# Reading an antibody interface on a DUF86 protein

An arginine on one of the target's helices reaches toward both chains of this antibody, offering a positive charge, hydrogen bond donors and a long stem to pack against. The target is a DUF86 domain-containing protein from Promicromonosporaceae, and the binder is an Fv.

Target sequence: MTPRTGRLLRDLVDHADAASRLVSRGRTAYDADEMLRYAGEDLLIRLGEAVARIDRDDSSFVDQHPDLGLRRLKDARNLVAHGYDVVDPAIVWTILERHLPMVADRVRRLLDGPARPGGA

Starting Fv: VH: EVQLVQSGAEVKKPGSSVKVSCKASGGKSRYSSISWVRQAPGQGLEWMGVIERLRRKANYAQKFQGRVTITADESTSTAYMELSSLRSEDTAVYYCARGPNALLLSGRLAYWGQGTLVTVSS VL: NFMLTQPHSVSESPGKTVTISCTRSSGRISDNFVQWYQQRPGSAPTTVIYDNDQRPSGVPDRFSGSIDSSSNSASLTISGLKTEDEADYYCQSTGGDTDYLVFGGGTKLTVL

Structure prediction before any mutation:
């Protein structure tokens, strides 16, 4: 894992933490407030952008770590950002509330696991 | 709302190939994945592979790598599974199954076809 | 990849509670969602639990799912057992990208 990949993964965890704070506002608040729904979509875009940058800069990393679930986040970003489909706010909520914490936990364990100091 | 309809039963000779179709209707299915799962008589469920329609990429179980080809035709909302070099142990019911939505990070097979019996006998 | 191990069969009397286990051989059970399918003879499977503990619409609340990290296993629990619950039950999980799926070997539930 390159140092840049490590930084991008840390950015992903930071966005997941922000998503957790959004989810803590509750589903009722999310459904009632368009600005919270926009924030949820923006977080998905930011999460996927971190993955897209890893895929560009370290092209084998995502394929070598399929258990992290990074490819699905990139796919979600592409759909939201490029308007391929109308994104259902309930699906966004389910991703942020139930699915993203599992991805974030896997990424945290990778970042906190036995790391070899960079040869730098 | 989502319905998966498969092609009819087939009888095949050893060494031949079979191609089973799975037509999806209802719901927004364009970006969902389609998996193929088989079940030999009296046996459990065995995952064969998936086509990820958003990426137009198939992934196969190692056991079937080299013998199975999974494709999709978006214009007809139909997925296909072709299994070559058939043997008697390939006799099974073959199911197609679909996940809910491509954005969900879940391996759930929410919708199942009715199954297609493929019998391989000499 | 990994394997999911289920008991071959379980049985229990009507009105009682049964639990079917699903143990993951490598990787953490808690890292990926577990689904449970019910299959009656001659029929396609149907989902009774998805994403560890969620019930699809129409599935009675006597069906529940759970995860136990210490044993690296998932469980399907059916309370208030009815004769119509007699079926084969399969657990299923994935890797993180959901680009491959693994089924447990299946459990035949008999309601005596």
């Amino acid at each position: 894992m390159t140092p840049r990949t490590g930084r991008l993964l840390r950015d992903l965890v930071d966005h997941a933490d922000a998503a957790s704070r959004l989810v803590s506002r509750g589903r009722t608040a999310y459904d009632a407030d368009e600005m919270l729904r926009y924030a949820g979509e923006d977080l998905l875009i930011r999460l996927g952008e971190a993955v897209a940058r890893i895929d560009r800069d370290d092209s084998s990393f995502v394929d070598q770590h399929p258990d992290l679930g990074l490819r699905r986040l990139k796919d979600a970003r592409n759909l939201v950002a490029h308007g391929y489909d109308v994104v259902d706010p309930a699906i966004v909520w389910t991703i942020l509330e139930r699915h993203l914490p599992m991805v974030a936990d896997r990424v945290r364990r990778l970042l906190d696991g036995p790391a070899r100091p960079g040869g730098a | 709302e989502v319905q998966l309809v498969q092609s009819g039963a087939e009888v095949k000779k050893p060494g031949s190939s079979v191609k089973v179709s799975c037509k999806a209707s209802g719901g927004k299915s364009r970006y969902s994945s389609i998996s193929w799962v088989r079940q030999a008589p009296g046996q459990g469920l065995e995952w064969m592979g998936v086509i990820e329609r958003l990426r137009r990429k198939a992934n196969y179980a190692q056991k079937f790598q080299g013998r199975v080809t999974i494709t999709a035709d978006e214009s007809t909302s139909t997925a296909y599974m072709e299994l070559s070099s058939l043997r008697s142990e390939d006799t099974a019911v073959y199911y197609c199954a679909r996940g809910p939505n491509a954005l969900l990070l879940s391996g759930r097979l929410a919708y199942w076809g009715q199954g297609t019996l493929v019998t391989v006998s000499s | 990849n990994f394997m999911l191990t289920q008991p071959h069969s379980v049985s229990e009397s009507p009105g009682k509670t049964v639990t079917i286990s699903c143990t993951r051989s490598s990787g953490r059970i808690s890292d990926n969602f577990v689904q449970w399918y019910q299959q009656r003879p001659g029929s396609a499977p149907t989902t009774v639990i998805y994403d560890n503990d969620q019930r699809p619409s129409g599935v009675p609340d006597r069906f529940s799912g759970s995860i136990d990290s210490s044993s690296n296993s998932a469980s399907l629990t059916i309370s208030g057992l009815k004769t119509e619950d007699e079926a084969d039950y399969y657990c299923q999980s994935t890797g993180g990208d959901t680009d491959y799926l693994v089924f447990g070997g299946g459990t035949k539930l008999t309601v005596l």

All structures and binding effects here are model predictions, so experiments might show something different. Numbering is sequential along each chain and follows no antibody scheme.

That arginine is target Arg72. Nearby, target Ala76, Leu79 and Ile91 form a hydrophobic patch under the heavy chain, while target Arg98, His99, Arg106 and Arg109 meet the light chain. Each variant is compared with its parent, the best design up to that point.

## The hydrophobic patch and its rim

The first variant combines heavy-chain L103I in CDR-H3 with light-chain Q54Y in CDR-L2, and its predicted affinity is lower. Heavy-chain Leu103 rests against target Ala76, Leu79 and Ile91, whereas isoleucine holds no consistent contact. The new light-chain tyrosine still lies against target Arg98 and adds a hydrogen bond to target Glu97. Isoleucine branches closer to the backbone and may fit the patch poorly, though neither mutation is tested alone.

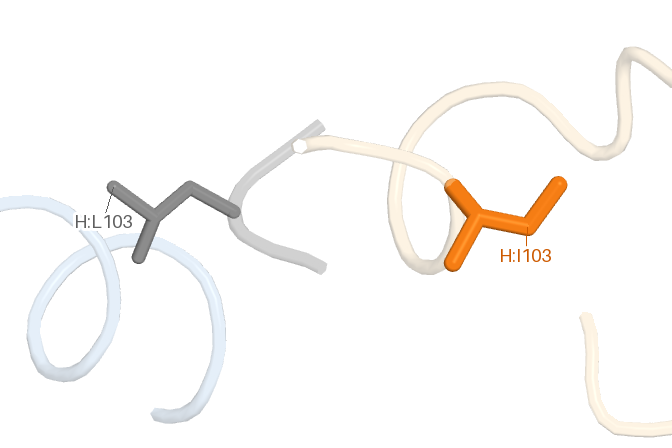
Heavy-chain L103I, with the old side chain in gray laid onto the new pose and the new one in orange; target residues, blue in other close-ups, are too distant to be drawn. Here and below, any dashes link polar atoms that lie close in one sampled model; a bond that most other predictions lack is treated as absent in the text.

Heavy-chain Y31R, in CDR-H1, is predicted to destabilize the complex severely. The tyrosine covers target Leu79 and Asp85, and with arginine the antibody cannot be placed reliably. Arginine could in principle pair with the aspartate, but a flat ring against the leucine seems to be worth more.

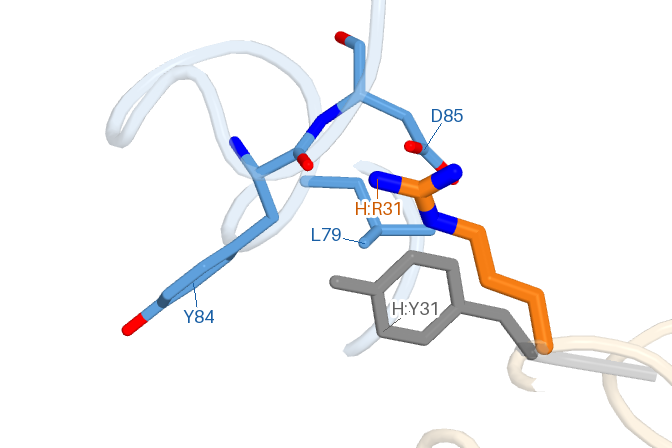
Heavy-chain Y31R laid onto the parent's pose, with target Leu79, Tyr84 and Asp85.

Pairing heavy-chain L104Q in CDR-H3 with light-chain R28Y in CDR-L1 is predicted to stabilize the complex, and this variant becomes the parent. Heavy-chain position 104 trades packing against target Ile91, Thr94 and His99 for a backbone hydrogen bond to target Arg72. Light-chain Arg28 sat against target Arg109, so tyrosine removes a close pair of positive charges, although it finds no lasting contact itself.

The neighbors shift too. Heavy-chain Ala102 now meets target Leu79, and heavy-chain Leu103 reaches target Ile95, while some contacts drop out, including the backbone hydrogen bond from heavy-chain Leu105 to target His99. The gain could come from relieved repulsion, a reseated CDR-H3 or both.

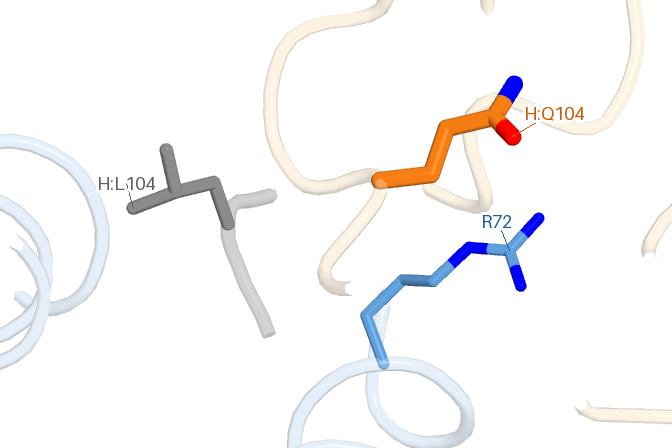
Heavy-chain L104Q beside target Arg72, with the old binder laid onto the new pose.

## Around target Arg72

With heavy-chain L105Y in CDR-H3 and light-chain N32P in CDR-L1, predicted affinity is much lower. In the parent, heavy-chain Leu105 nestles among target Arg72, Ile95 and His99, and light-chain Asn32 hydrogen bonds to target Arg106. The variant has no trustworthy binding geometry. Tyrosine may be too bulky for that space, while proline removes the amide side chain and restricts the backbone, so either could be responsible.

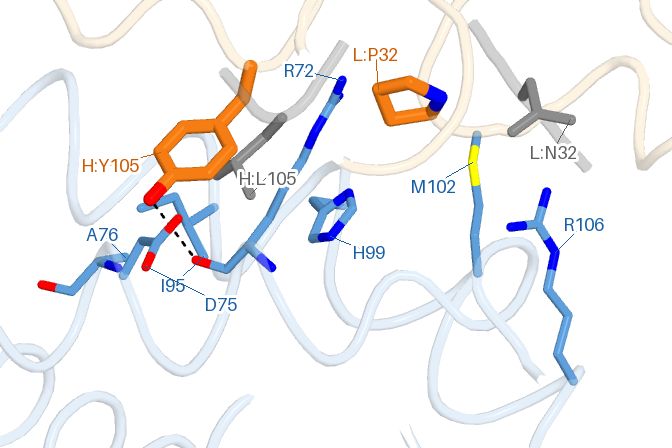
Heavy-chain L105Y and light-chain N32P, with target residues including Arg72, Ile95, His99 and Arg106.

In CDR-L3, light-chain G96N and T98A together are predicted to destabilize the complex. The glycine only grazed the target, while asparagine hydrogen bonds to the backbone of target Asp67 and leans on target Asp67 and Arg106. However, alanine lacks the hydroxyl that bonded to target Arg72, and light-chain Asp97 loses its backbone hydrogen bond with target Pro66. The added contacts apparently do not repay these losses.

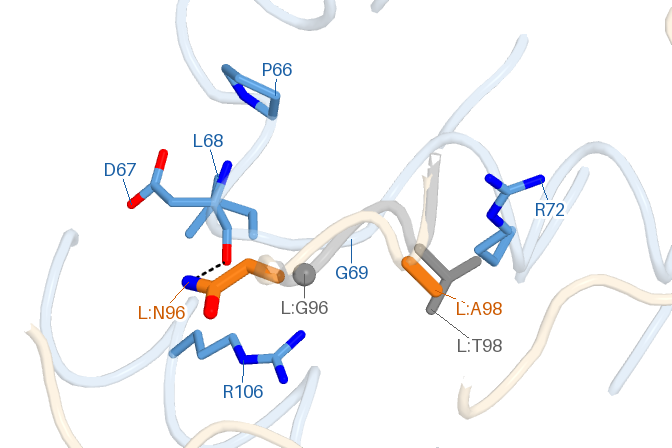
Light-chain G96N and T98A, with target residues including Pro66, Asp67, Arg72 and Arg106.

Heavy-chain L105R alone gives far lower predicted affinity. No dependable pose emerges, but the parent suggests a reason: the mutation replaces hydrophobic packing against target Ile95 and His99 with a positive charge right beside target Arg72.

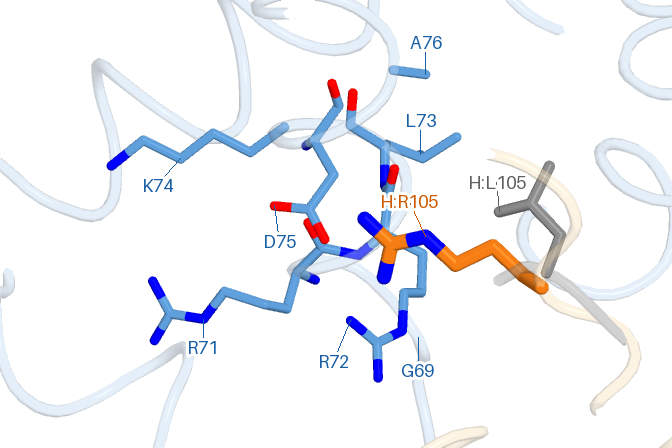
Heavy-chain L105R laid onto the parent's pose, with target residues including Arg71, Arg72, Asp75 and Ala76.

Heavy-chain E52R reverses a charge in CDR-H2 and is predicted to destabilize the complex greatly. The glutamate forms a salt bridge with target Arg72, and the variant's placement is uncertain. A long, positive side chain probably repels or crowds that former partner.

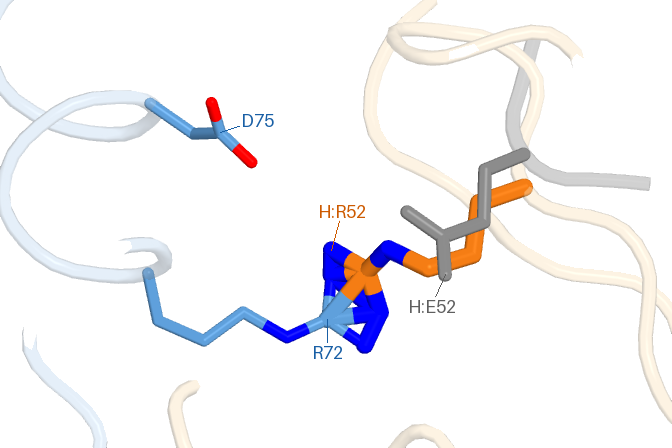
Heavy-chain E52R with target Arg72 and Asp75.

Combining heavy-chain E52Y with light-chain F33Q in CDR-L1 lowers predicted affinity sharply. Tyrosine puts a large ring where the salt bridge to target Arg72 was, and glutamine removes the ring that lay across target Arg98, His99 and Met102. With no credible pose and both mutations present, possible crowding at one site cannot be separated from lost packing at the other.

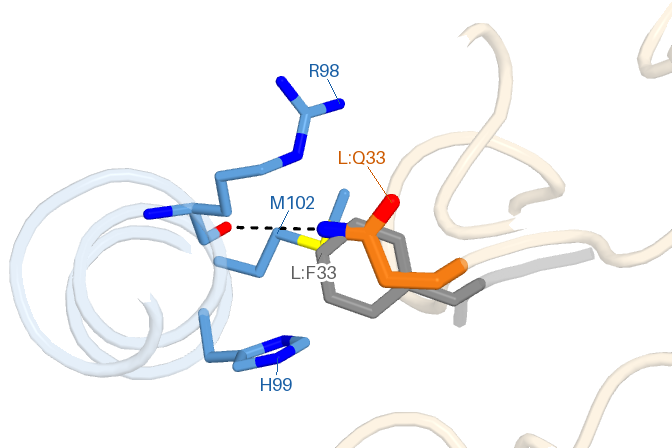
Light-chain F33Q with target Arg98, His99 and Met102.

## Along CDR-H3

Predicted affinity is lower for heavy-chain S106I. Serine only brushes target His99, and isoleucine does pack against it, while light-chain Asp31 regains packing against target Arg106. Elsewhere, heavy-chain Arg55 loses its salt bridge to target Asp75, and heavy-chain Ala102 leaves target Leu79. The extra bulk may shift the antibody enough to cost more than it gains.

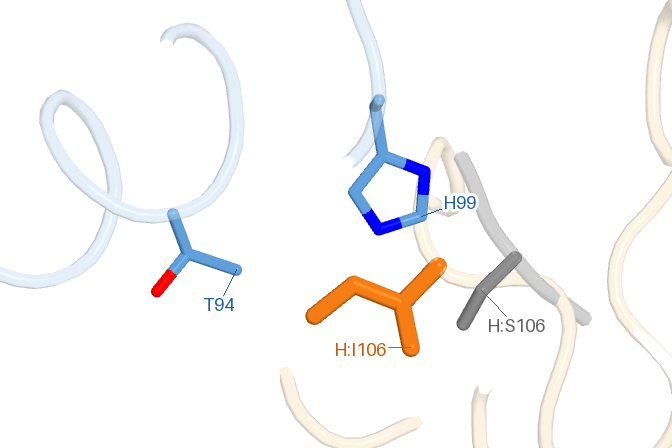
Heavy-chain S106I with target Thr94 and His99.

Heavy-chain N101P, together with light-chain D99I in CDR-L3, is predicted to destabilize the complex strongly. The parent's asparagine sits against target Ile91, and its aspartate lies at the fringe of target Arg72. The variant settles into no convincing pose. Proline may distort CDR-H3, and losing a negative charge near the arginine could also matter.

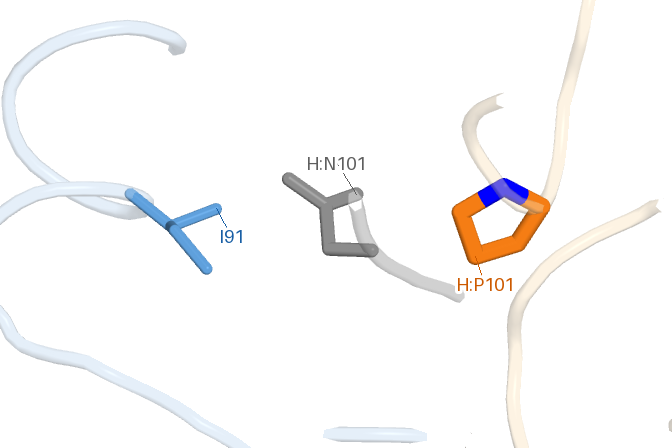
Heavy-chain N101P laid onto the parent's pose, with target Ile91.

For heavy-chain L105S, predicted affinity is far lower. The binding mode is again unresolved, and serine is probably too small and polar to fill the space among target Arg72, Ile95 and His99. Taken with the arginine and tyrosine variants, this suggests that the position needs both leucine's size and its hydrophobicity.

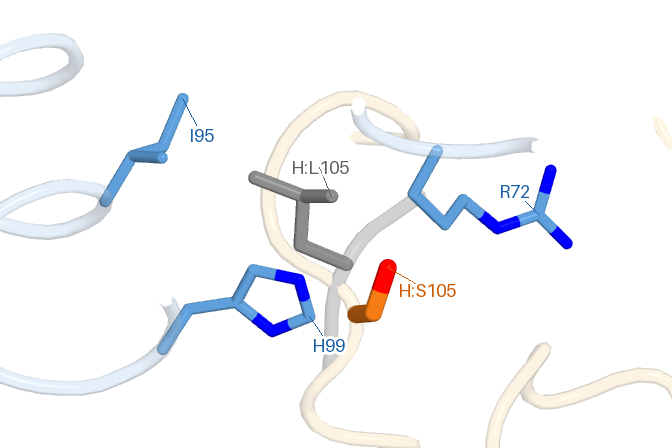
Heavy-chain L105S with target Arg72, Ile95 and His99.

Heavy-chain A102E leaves predicted affinity essentially unchanged and is not carried forward. Glutamate touches target Leu79 as alanine did, presumably through its carbon stem, although heavy-chain Leu103 slips off target Ile95. The position seems to have room for a longer, charged side chain without profiting from it.

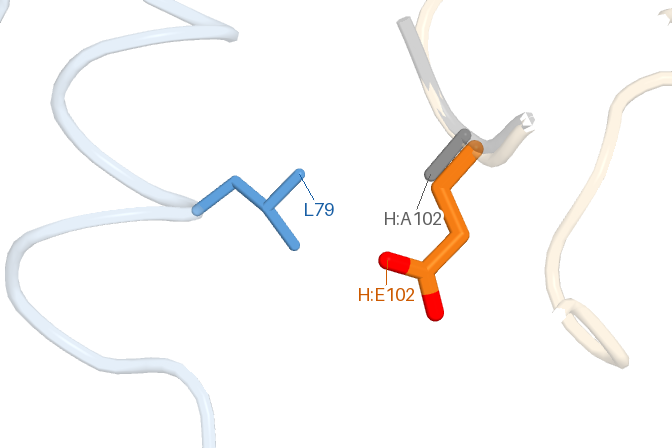
Heavy-chain A102E with target Leu79.

## CDR-H2 and the edges of the site

Heavy-chain E52S is predicted to stabilize the complex, making this variant the new parent. Serine gives up the salt bridge to target Arg72 and has no persistent contact of its own, and light-chain Asp97 loses its backbone hydrogen bond to the same arginine. In exchange, heavy-chain Leu54, Arg55 and Leu103 gain packing against target Tyr84, Asp75 and Ile91, respectively.

A small, neutral residue may let the surrounding loops settle closer. That reading also fits the arginine and tyrosine variants at this position, which remove the same salt bridge but add bulk.

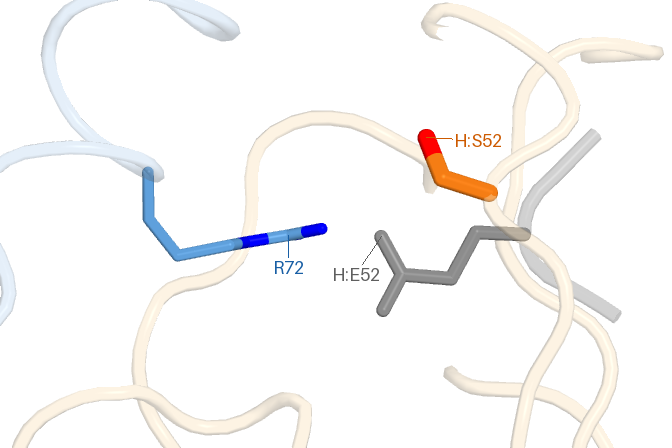
Heavy-chain E52S with target Arg72.

Heavy-chain S29R in CDR-H1 and N101G in CDR-H3 together give much lower predicted affinity. The serine hydrogen bonds to target Asp85, but arginine finds no stable partner despite its complementary charge. Glycine keeps only a trace of the asparagine's contact with target Ile91. Heavy-chain Leu54 also leaves target Tyr84, and heavy-chain Leu105 loses a backbone hydrogen bond to target His99 that is present in this parent. The loosening appears widespread and cannot be assigned to either mutation.

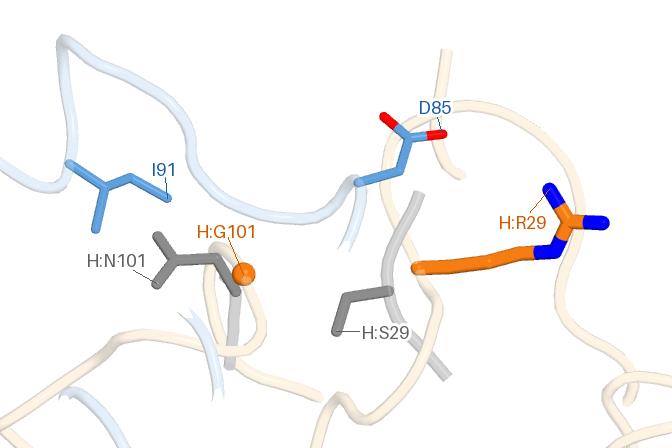
Heavy-chain S29R and N101G with target Asp85 and Ile91.

The variant with heavy-chain K28F in CDR-H1 and light-chain G95P in CDR-L3 is predicted to destabilize the complex substantially. The lysine only skims target Asp85, the glycine only skims target Asp67, and the variant has no reliable pose. The contacts do not explain so large a loss, though proline may forbid a loop shape that glycine allows.

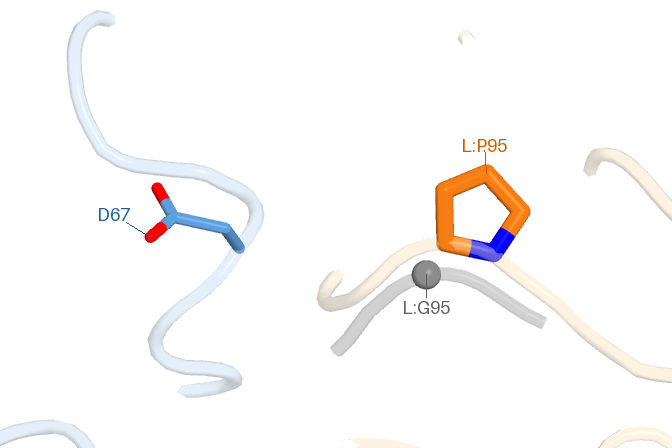
Light-chain G95P with target Asp67.

## The interface as a whole

The best design carries heavy-chain E52S and L104Q plus light-chain R28Y. Its predicted affinity is far higher than that of the starting Fv, and its interface is modelled with moderate confidence.

Final Fv: VH: EVQLVQSGAEVKKPGSSVKVSCKASGGKSRYSSISWVRQAPGQGLEWMGVISRLRRKANYAQKFQGRVTITADESTSTAYMELSSLRSEDTAVYYCARGPNALQLSGRLAYWGQGTLVTVSS VL: NFMLTQPHSVSESPGKTVTISCTRSSGYISDNFVQWYQQRPGSAPTTVIYDNDQRPSGVPDRFSGSIDSSSNSASLTISGLKTEDEADYYCQSTGGDTDYLVFGGGTKLTVL

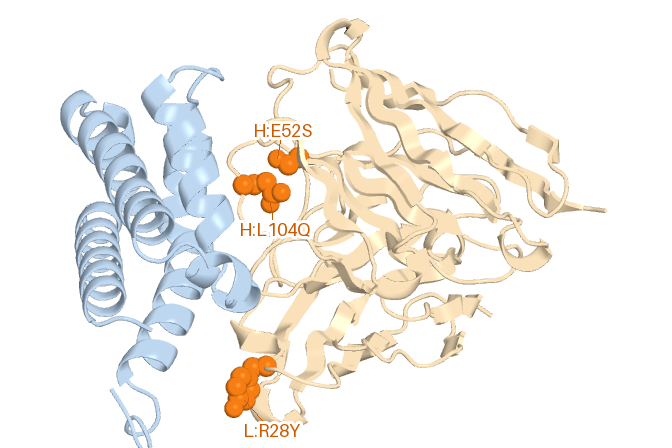
The final complex, with the target pale blue, the binder pale orange, and heavy-chain E52S and L104Q and light-chain R28Y as orange spheres.

The predictions favor a closely fitted hydrophobic center. The clearest cases are leucine at heavy-chain 105, among target Arg72, Ile95 and His99, and tyrosine at heavy-chain 31, against target Leu79. Paired mutations give less direct support to heavy-chain Leu103 and Asn101 on the hydrophobic patch, and to light-chain Phe33 across target Arg98, His99 and Met102.

Around that center, the favored design holds target Arg72 with CDR-H3 backbone hydrogen bonds and keeps heavy-chain 52 small and neutral. Light-chain Asp31 and Asp53 pair with target Arg109 and Arg98, while heavy-chain Arg55 and Ser29 engage target Asp75 and Asp85.

The predictions argue against new positive charge beside the target's arginines and against extra bulk at heavy-chain 52 or 106. Prolines in the contacting loops also look risky, although each comes with another mutation. Judge any change by the whole interface, since on this target a new contact can accompany lower predicted affinity, and giving up a salt bridge can raise it.